Designing a nanobody against a Chloroflexota ester cyclase

Target ester cyclase: MNAHVARTMQALKAWSAQDLESYRTLYHPDAVLYGFAPQPIDVESAMQFYRAFFAAFPDVHFETLDTVAEGDRIAMRYRVTGTHAGEFQGIPATGRAIDVQGITILHFRNGKVAERWQQLDLMSLLQQLGVVPG

Starting nanobody, the binder: QVQLQESGGGLVEAGGSLRLSCLGSGLISSFYTVGWFRQAPGKEREFVASINISSGSTNYADSVKGRFTISRDNAKNTVYLQMSSLKPEDTAVYYCAGERILLPDVWGQGTQVTVSS

Structure prediction before any mutation:
């Protein structure tokens, strides 16, 4: 197994346990994350987003569907499921289930992620939550 | 659903000061970034200033640097734009907008600022 894949899977176990202090050690402190907002965000903002996400979806389940790795680069396809049981970024709890997939690409430098590009199926998420006409 | 409402606009003399407020109906800590934008008649809406709600980091358009200050008060659920050394070219409708990670932006209805010479 590629060493970066093994490290990523360990970090995802921490994420799945909602242990963001362990999860964040995957990243350089100055890592740049794309695909969360129109502009790139930093690690602190991503962790704050995940705290809000866990509060809103306390039963969240993360599943890795595919992994491709070459050198210092990993691409992963993933699935996220959960129940919208709390307020999420101004959206009151709906009780609705979510089941969405995405892809993330990680570029490692010196054993930690320096850059990440993620693309979640946002339209499905919004439709499942009932916040866009569907 | 969270909403944003601007206030504090009005008529002010050139060289004067004005403070705009952006009040959230829900927690502004739900936003990644809150920013101010403005639109003068016949012009496109343009960026003025923004603040990252978590870190407090700010960003300003070159045209307002040194004159405008954006700040937040999480306890009052409000973002402010302090405008100083106002010029007639600052005349516009000012909008606040909240950016959410992976969700659509939330926009206020706007407040008119008019700077007389």

The target site includes a loop spanning Gly35 to Ile41, a helix bearing Glu44, Ser45, Gln48, Phe49 and Ala52, and a loop from Glu87 to Pro92. Strand residues Gln118 and Leu120, helical Leu122 and Leu125, and loop residue Val131 also belong to it.

Nothing here is measured: all structures and effects on binding are computed predictions. Numbering is sequential along each chain, with no antibody scheme. Each mutant is made from, and compared with, the best design so far, called the incumbent.

1. Problem: The starting binder has no reliable pose, so the contacts of its CDR1 residue Tyr32 are unknown. Is Y32L a predicted upgrade? Solution: Yes, an upgrade, and the mutant becomes the incumbent. Leu32 packs on target Ile41, which suggests that a compact aliphatic side chain suits this spot better than a large polar ring.

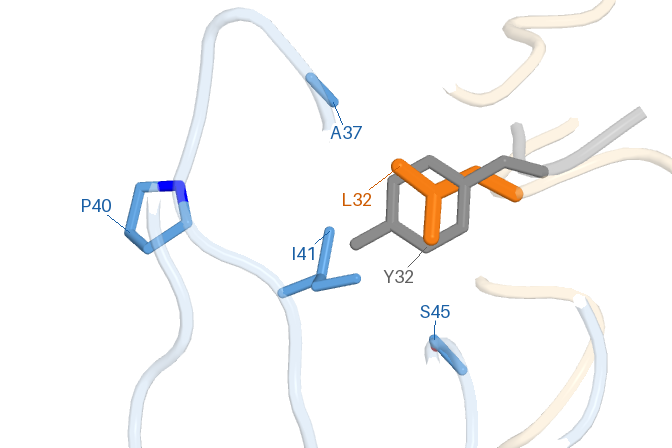
Y32L near target Ala37, Pro40, Ile41 and Ser45, with the old side chain gray, the new one orange and target residues blue. Each close-up shows one of several predicted models, with close polar atoms joined by dashes; only those that persist from model to model count as bonds in the text.

2. Problem: Binder Leu102, in CDR3, rests on target Phe36 and Phe49 and makes a backbone-to-backbone hydrogen bond with Phe36. Does modelled binding get worse or better with L102V? Solution: Worse, most likely, so Leu102 stays. The mutant has no dependable pose. Valine, shorter and branched beside the backbone, may not reach far enough toward the two rings.

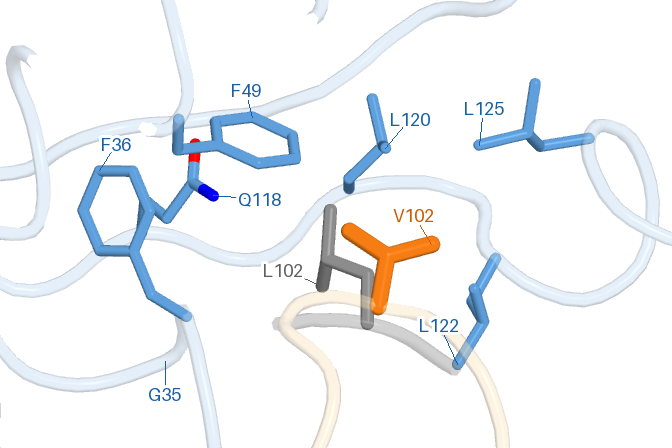
L102V with target Phe36, Phe49, Leu120, Leu122 and Leu125.

3. Problem: Binder Leu32 lies against target Ile41. Would L32E be considered an affinity-maturing change? Solution: No, it sharply erodes predicted affinity and is dropped. The binder's placement becomes uncertain, plausibly because a carboxylate gives up water beside isoleucine and gains no polar partner from it.

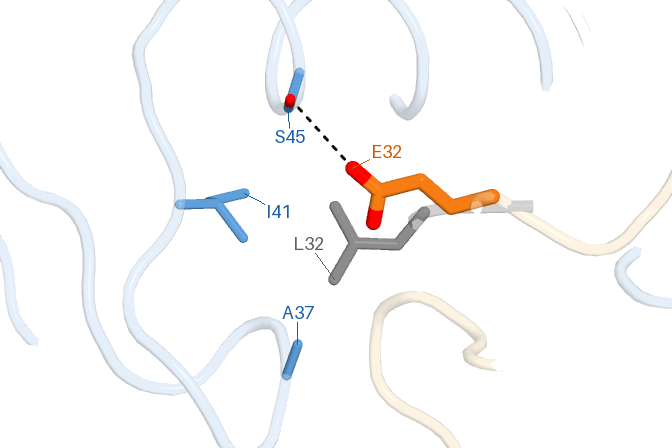
L32E with target Ala37, Ile41 and Ser45.

4. Problem: Binder Arg100, in CDR3, packs on target Gln89 and hydrogen-bonds to its backbone. If the binder carried R100T, would its predicted binding get stronger? Solution: No, it would weaken instead, and Arg100 is retained. No trustworthy pose emerges. Threonine is probably too short to replace either arginine's packing or its hydrogen bond.

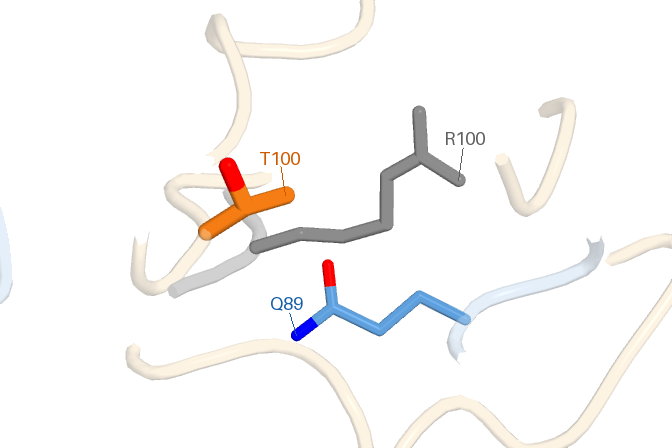
R100T beside target Gln89.

5. Problem: Binder Ser30, in CDR1, sits against target Gln89. If S30G were the only difference from the incumbent, would computed binding remain the same? Solution: Yes, about the same, so the incumbent stands. Gly30 only grazes Gln89, implying that the serine side chain contributes little.

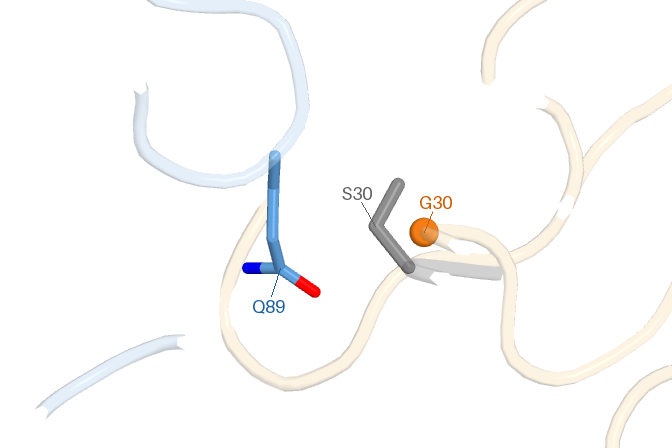
S30G beside target Gln89.

6. Problem: Binder Ser30 still has target Gln89 as its partner. Should we expect S30E to leave binding intact, or change it? Solution: Change it, for the better in the model, and Glu30 is carried forward. It hydrogen-bonds to the Gln89 backbone, while binder Leu103 gains packing on target Phe88. These gains apparently outweigh the like charge of nearby target Glu87.

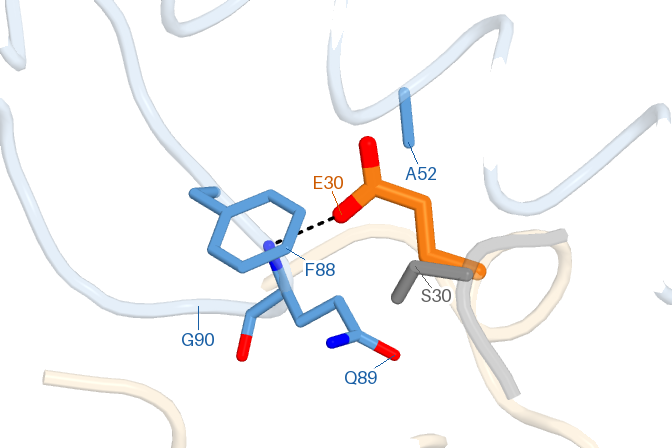
S30E with target Ala52, Phe88, Gln89 and Gly90.

7. Problem: Binder Leu27, in CDR1, has no consistent target contact. Leu102 now touches target Phe36, Phe49 and Leu122, keeping its backbone bond. Is L27K/L102F a predicted upgrade? Solution: Yes, and both changes are kept. Lys27 packs on target Glu87 and forms a backbone hydrogen bond with it. Phe102 preserves leucine's contacts and adds target Gln118, Leu120 and Leu125. Elsewhere, binder Asn52 bonds to target Ser45, binder Ser54 meets target Gln48, and binder Glu30 no longer sits close to Glu87's charge. Fuller hydrophobic packing and an extra loop contact may both help, but their shares cannot be separated.

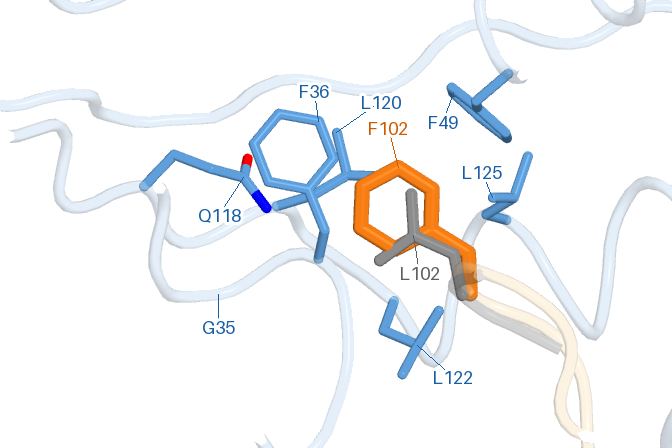
L102F with target Phe36, Phe49, Gln118, Leu120, Leu122 and Leu125.

8. Problem: Binder Lys27 and Arg100 pack on and hydrogen-bond to target Glu87 and Gln89, respectively. Does modelled binding get worse or better with K27N/R100T? Solution: Much worse, most likely, and neither change survives. The pose becomes unreliable, perhaps because two side chains facing the same loop are shortened. R100T hurts alone in mutant 4, while the part played by K27N is unknown.

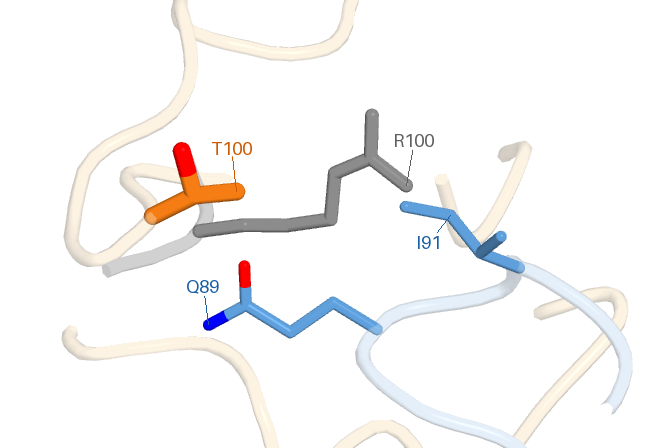
R100T with target Gln89 and Ile91.

9. Problem: Binder Ser29, in CDR1, just brushes target Gln48. Would S29Y count as affinity-maturing? Solution: Yes, it matures predicted affinity, and this mutant takes over. Tyr29 likewise hardly touches Gln48. Binder Ser54 trades its contact with Gln48 and a hydrogen bond to target Ser45 for packing on target Glu44. These contacts do not clearly explain the gain.

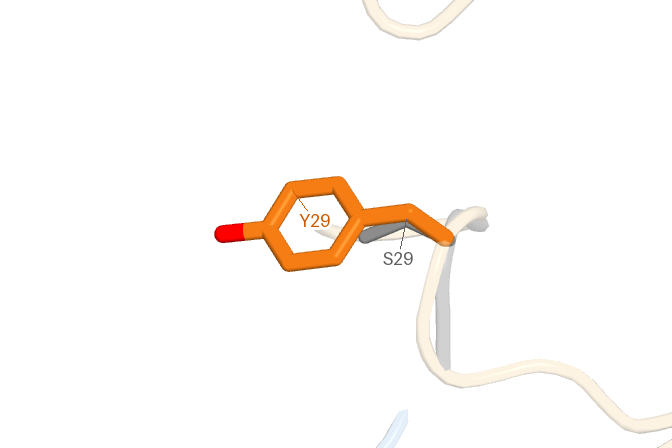
S29Y, with no target residue close enough to be drawn.

10. Problem: In CDR3, binder Glu99 skims target Ala37 and Pro38. Binder Ile101 packs on target Phe36 and Phe49 and has a backbone hydrogen bond to Gln89. With E99L/I101M, would predicted binding get stronger? Solution: No, it would weaken greatly, so both are discarded. The mutant cannot be placed with confidence. Flexible methionine may fit the rings less well, or losing glutamate may disturb CDR3; neither change is tested alone.

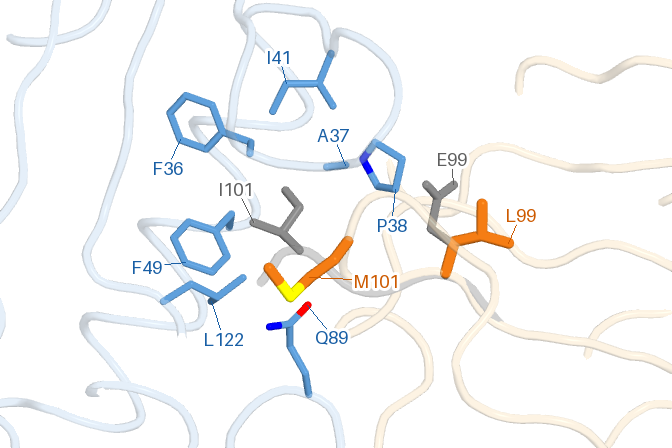
E99L/I101M laid onto the earlier design's pose, near target Phe36, Ala37, Pro38, Phe49 and Gln89.

11. Problem: Binder Ser54, in CDR2, rests on target Glu44, and binder Glu99 lightly touches target Ala37 and Pro38. If S54P/E99D were the only difference from the incumbent, would computed binding remain the same? Solution: No, it would decrease, and the incumbent stays. Pro54 packs on target Ser45 and Gln48, Asp99 has no lasting contact, and binder Asn52 loses its bond to Ser45. Rigid proline may reshape CDR2, though the shorter acid could also be responsible.

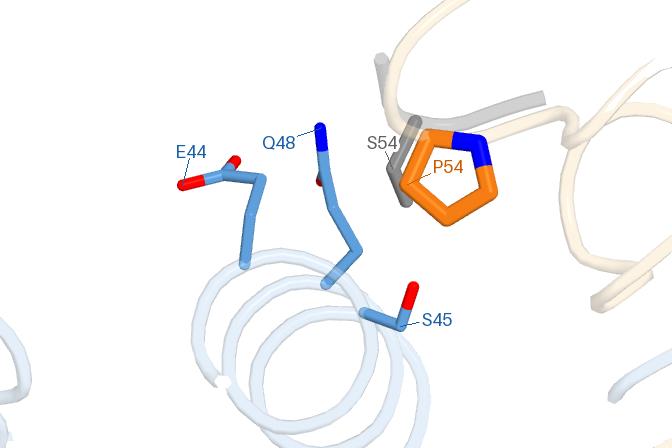
S54P with target Glu44, Ser45 and Gln48.

12. Problem: Binder Ser54 again starts out against target Glu44. Should we expect S54N to leave binding intact, or change it? Solution: Change it, for the worse according to the prediction, so serine remains. Asn54 packs on target Gln48 instead. Small serine may fit this helix better, although the swap of partners is not a full explanation.

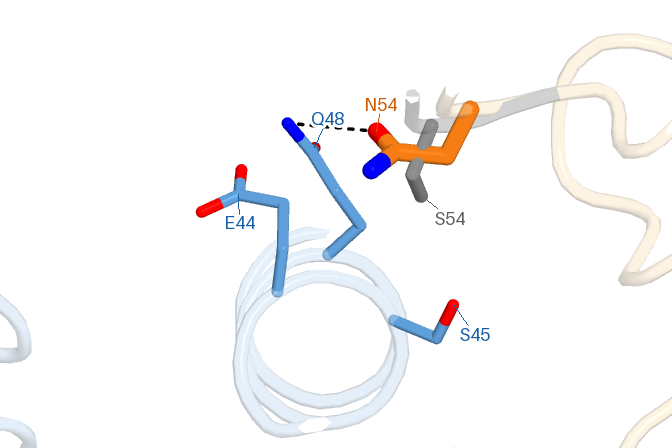
S54N with target Glu44, Ser45 and Gln48.

13. Problem: Binder Arg100 lies along target Gln89, bonded to its backbone. Is R100H a predicted upgrade? Solution: No, a large downgrade, and it is set aside. No convincing pose remains. Like threonine, histidine probably lacks the reach of arginine's long chain and hydrogen-bonding tip.

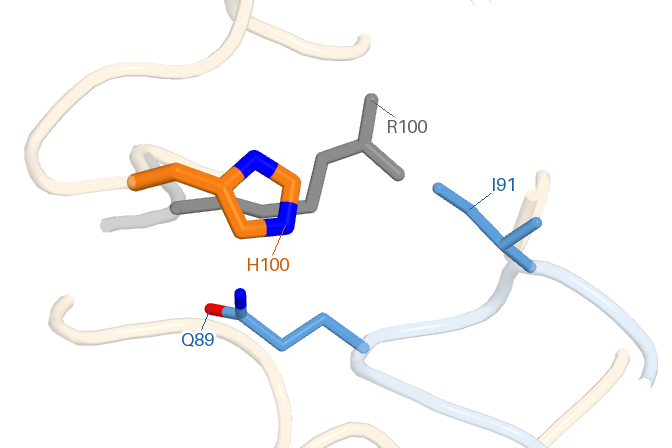
R100H laid onto the earlier design's pose, with target Gln89 and Ile91.

14. Problem: Binder Glu30 now packs on target Ala52 and Gln89 and hydrogen-bonds to the Gln89 backbone. Does modelled binding get worse or better with E30N? Solution: Far worse, most likely, so Glu30 stays. Asn30 loses the bond and makes only glancing contact with target Gln48, Ala52 and Gln89. Binder Phe31 also loses its packing on Gln89. Like serine and glycine, asparagine seems too short to do glutamate's job.

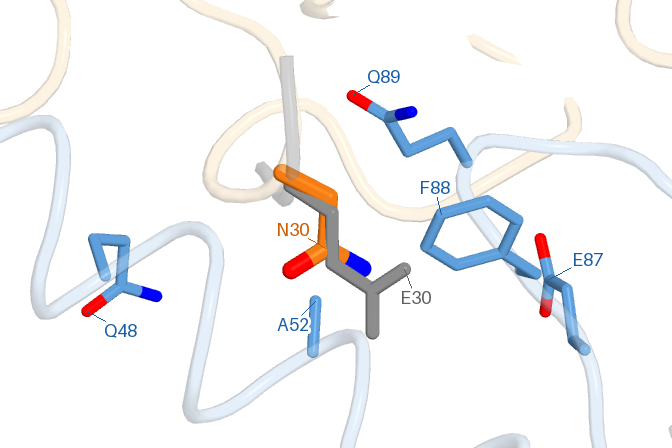
E30N with target Gln48, Ala52, Glu87, Phe88 and Gln89.

15. Problem: Binder Leu32 continues to pack on target Ile41. Would L32Q be considered affinity-maturing? Solution: No, it severely erodes predicted affinity and is not adopted. The pose is again uncertain. Glutamine is neutral, so charge alone is unlikely to explain the L32E result; polarity itself appears unwelcome here.

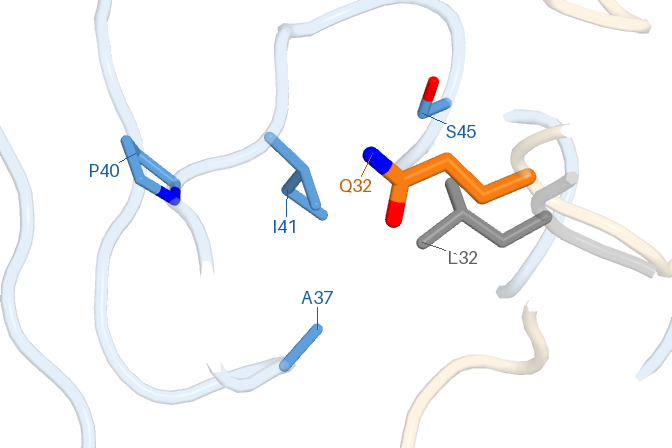
L32Q with target Ala37, Pro40, Ile41 and Ser45.

The best design overall is mutant 9, carrying L27K/S29Y/S30E/Y32L/L102F. It has a confidently modelled interface and is predicted to bind far better than the start.

Final nanobody: QVQLQESGGGLVEAGGSLRLSCLGSGKIYEFLTVGWFRQAPGKEREFVASINISSGSTNYADSVKGRFTISRDNAKNTVYLQMSSLKPEDTAVYYCAGERIFLPDVWGQGTQVTVSS

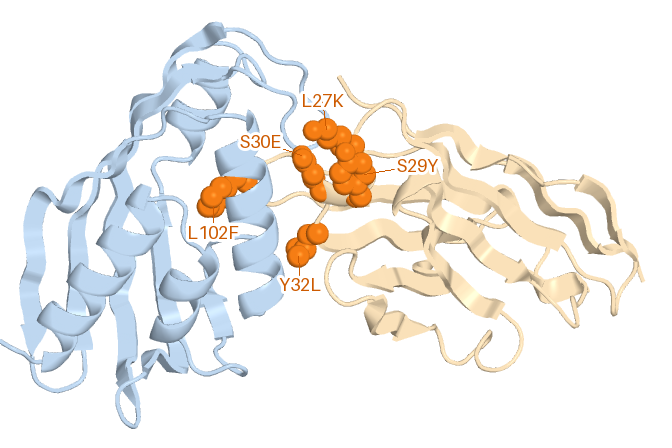
The whole final complex, with the target pale blue, the binder pale orange and side chains that differ from the start as orange spheres.

What does this target want? The predictions favor hydrophobic packing from CDR3: binder Ile101 and Phe102 on target Phe36 and Phe49, with Phe102 bonded to the Phe36 backbone and reaching Gln118, Leu120, Leu122 and Leu125. Binder Leu103 covers target Phe88, Gln89 and Ile91, and Pro104 meets target Val131. Binder position 32 does best with nonpolar leucine against target Ile41.

Along the target's Glu87 to Gly90 stretch, they favor hydrogen bonds involving backbone atoms. The long side chains of binder Glu30 and Arg100 reach the Gln89 backbone, supported by Phe31 packing and by backbone bonds from binder Lys27 to Glu87, Ile101 to Gln89 and framework Val2 to Gly90. At the target helix, binder Asn52 bonds to Ser45 and small Ser54 rests on Glu44. Binder Tyr29 is favored for unclear reasons.

The predictions argue against polar side chains at binder position 32, shorter ones at 30 and 100, valine at 102 and asparagine at 54. Both paired changes that replace Glu99 are also disfavored, though its own role is unresolved.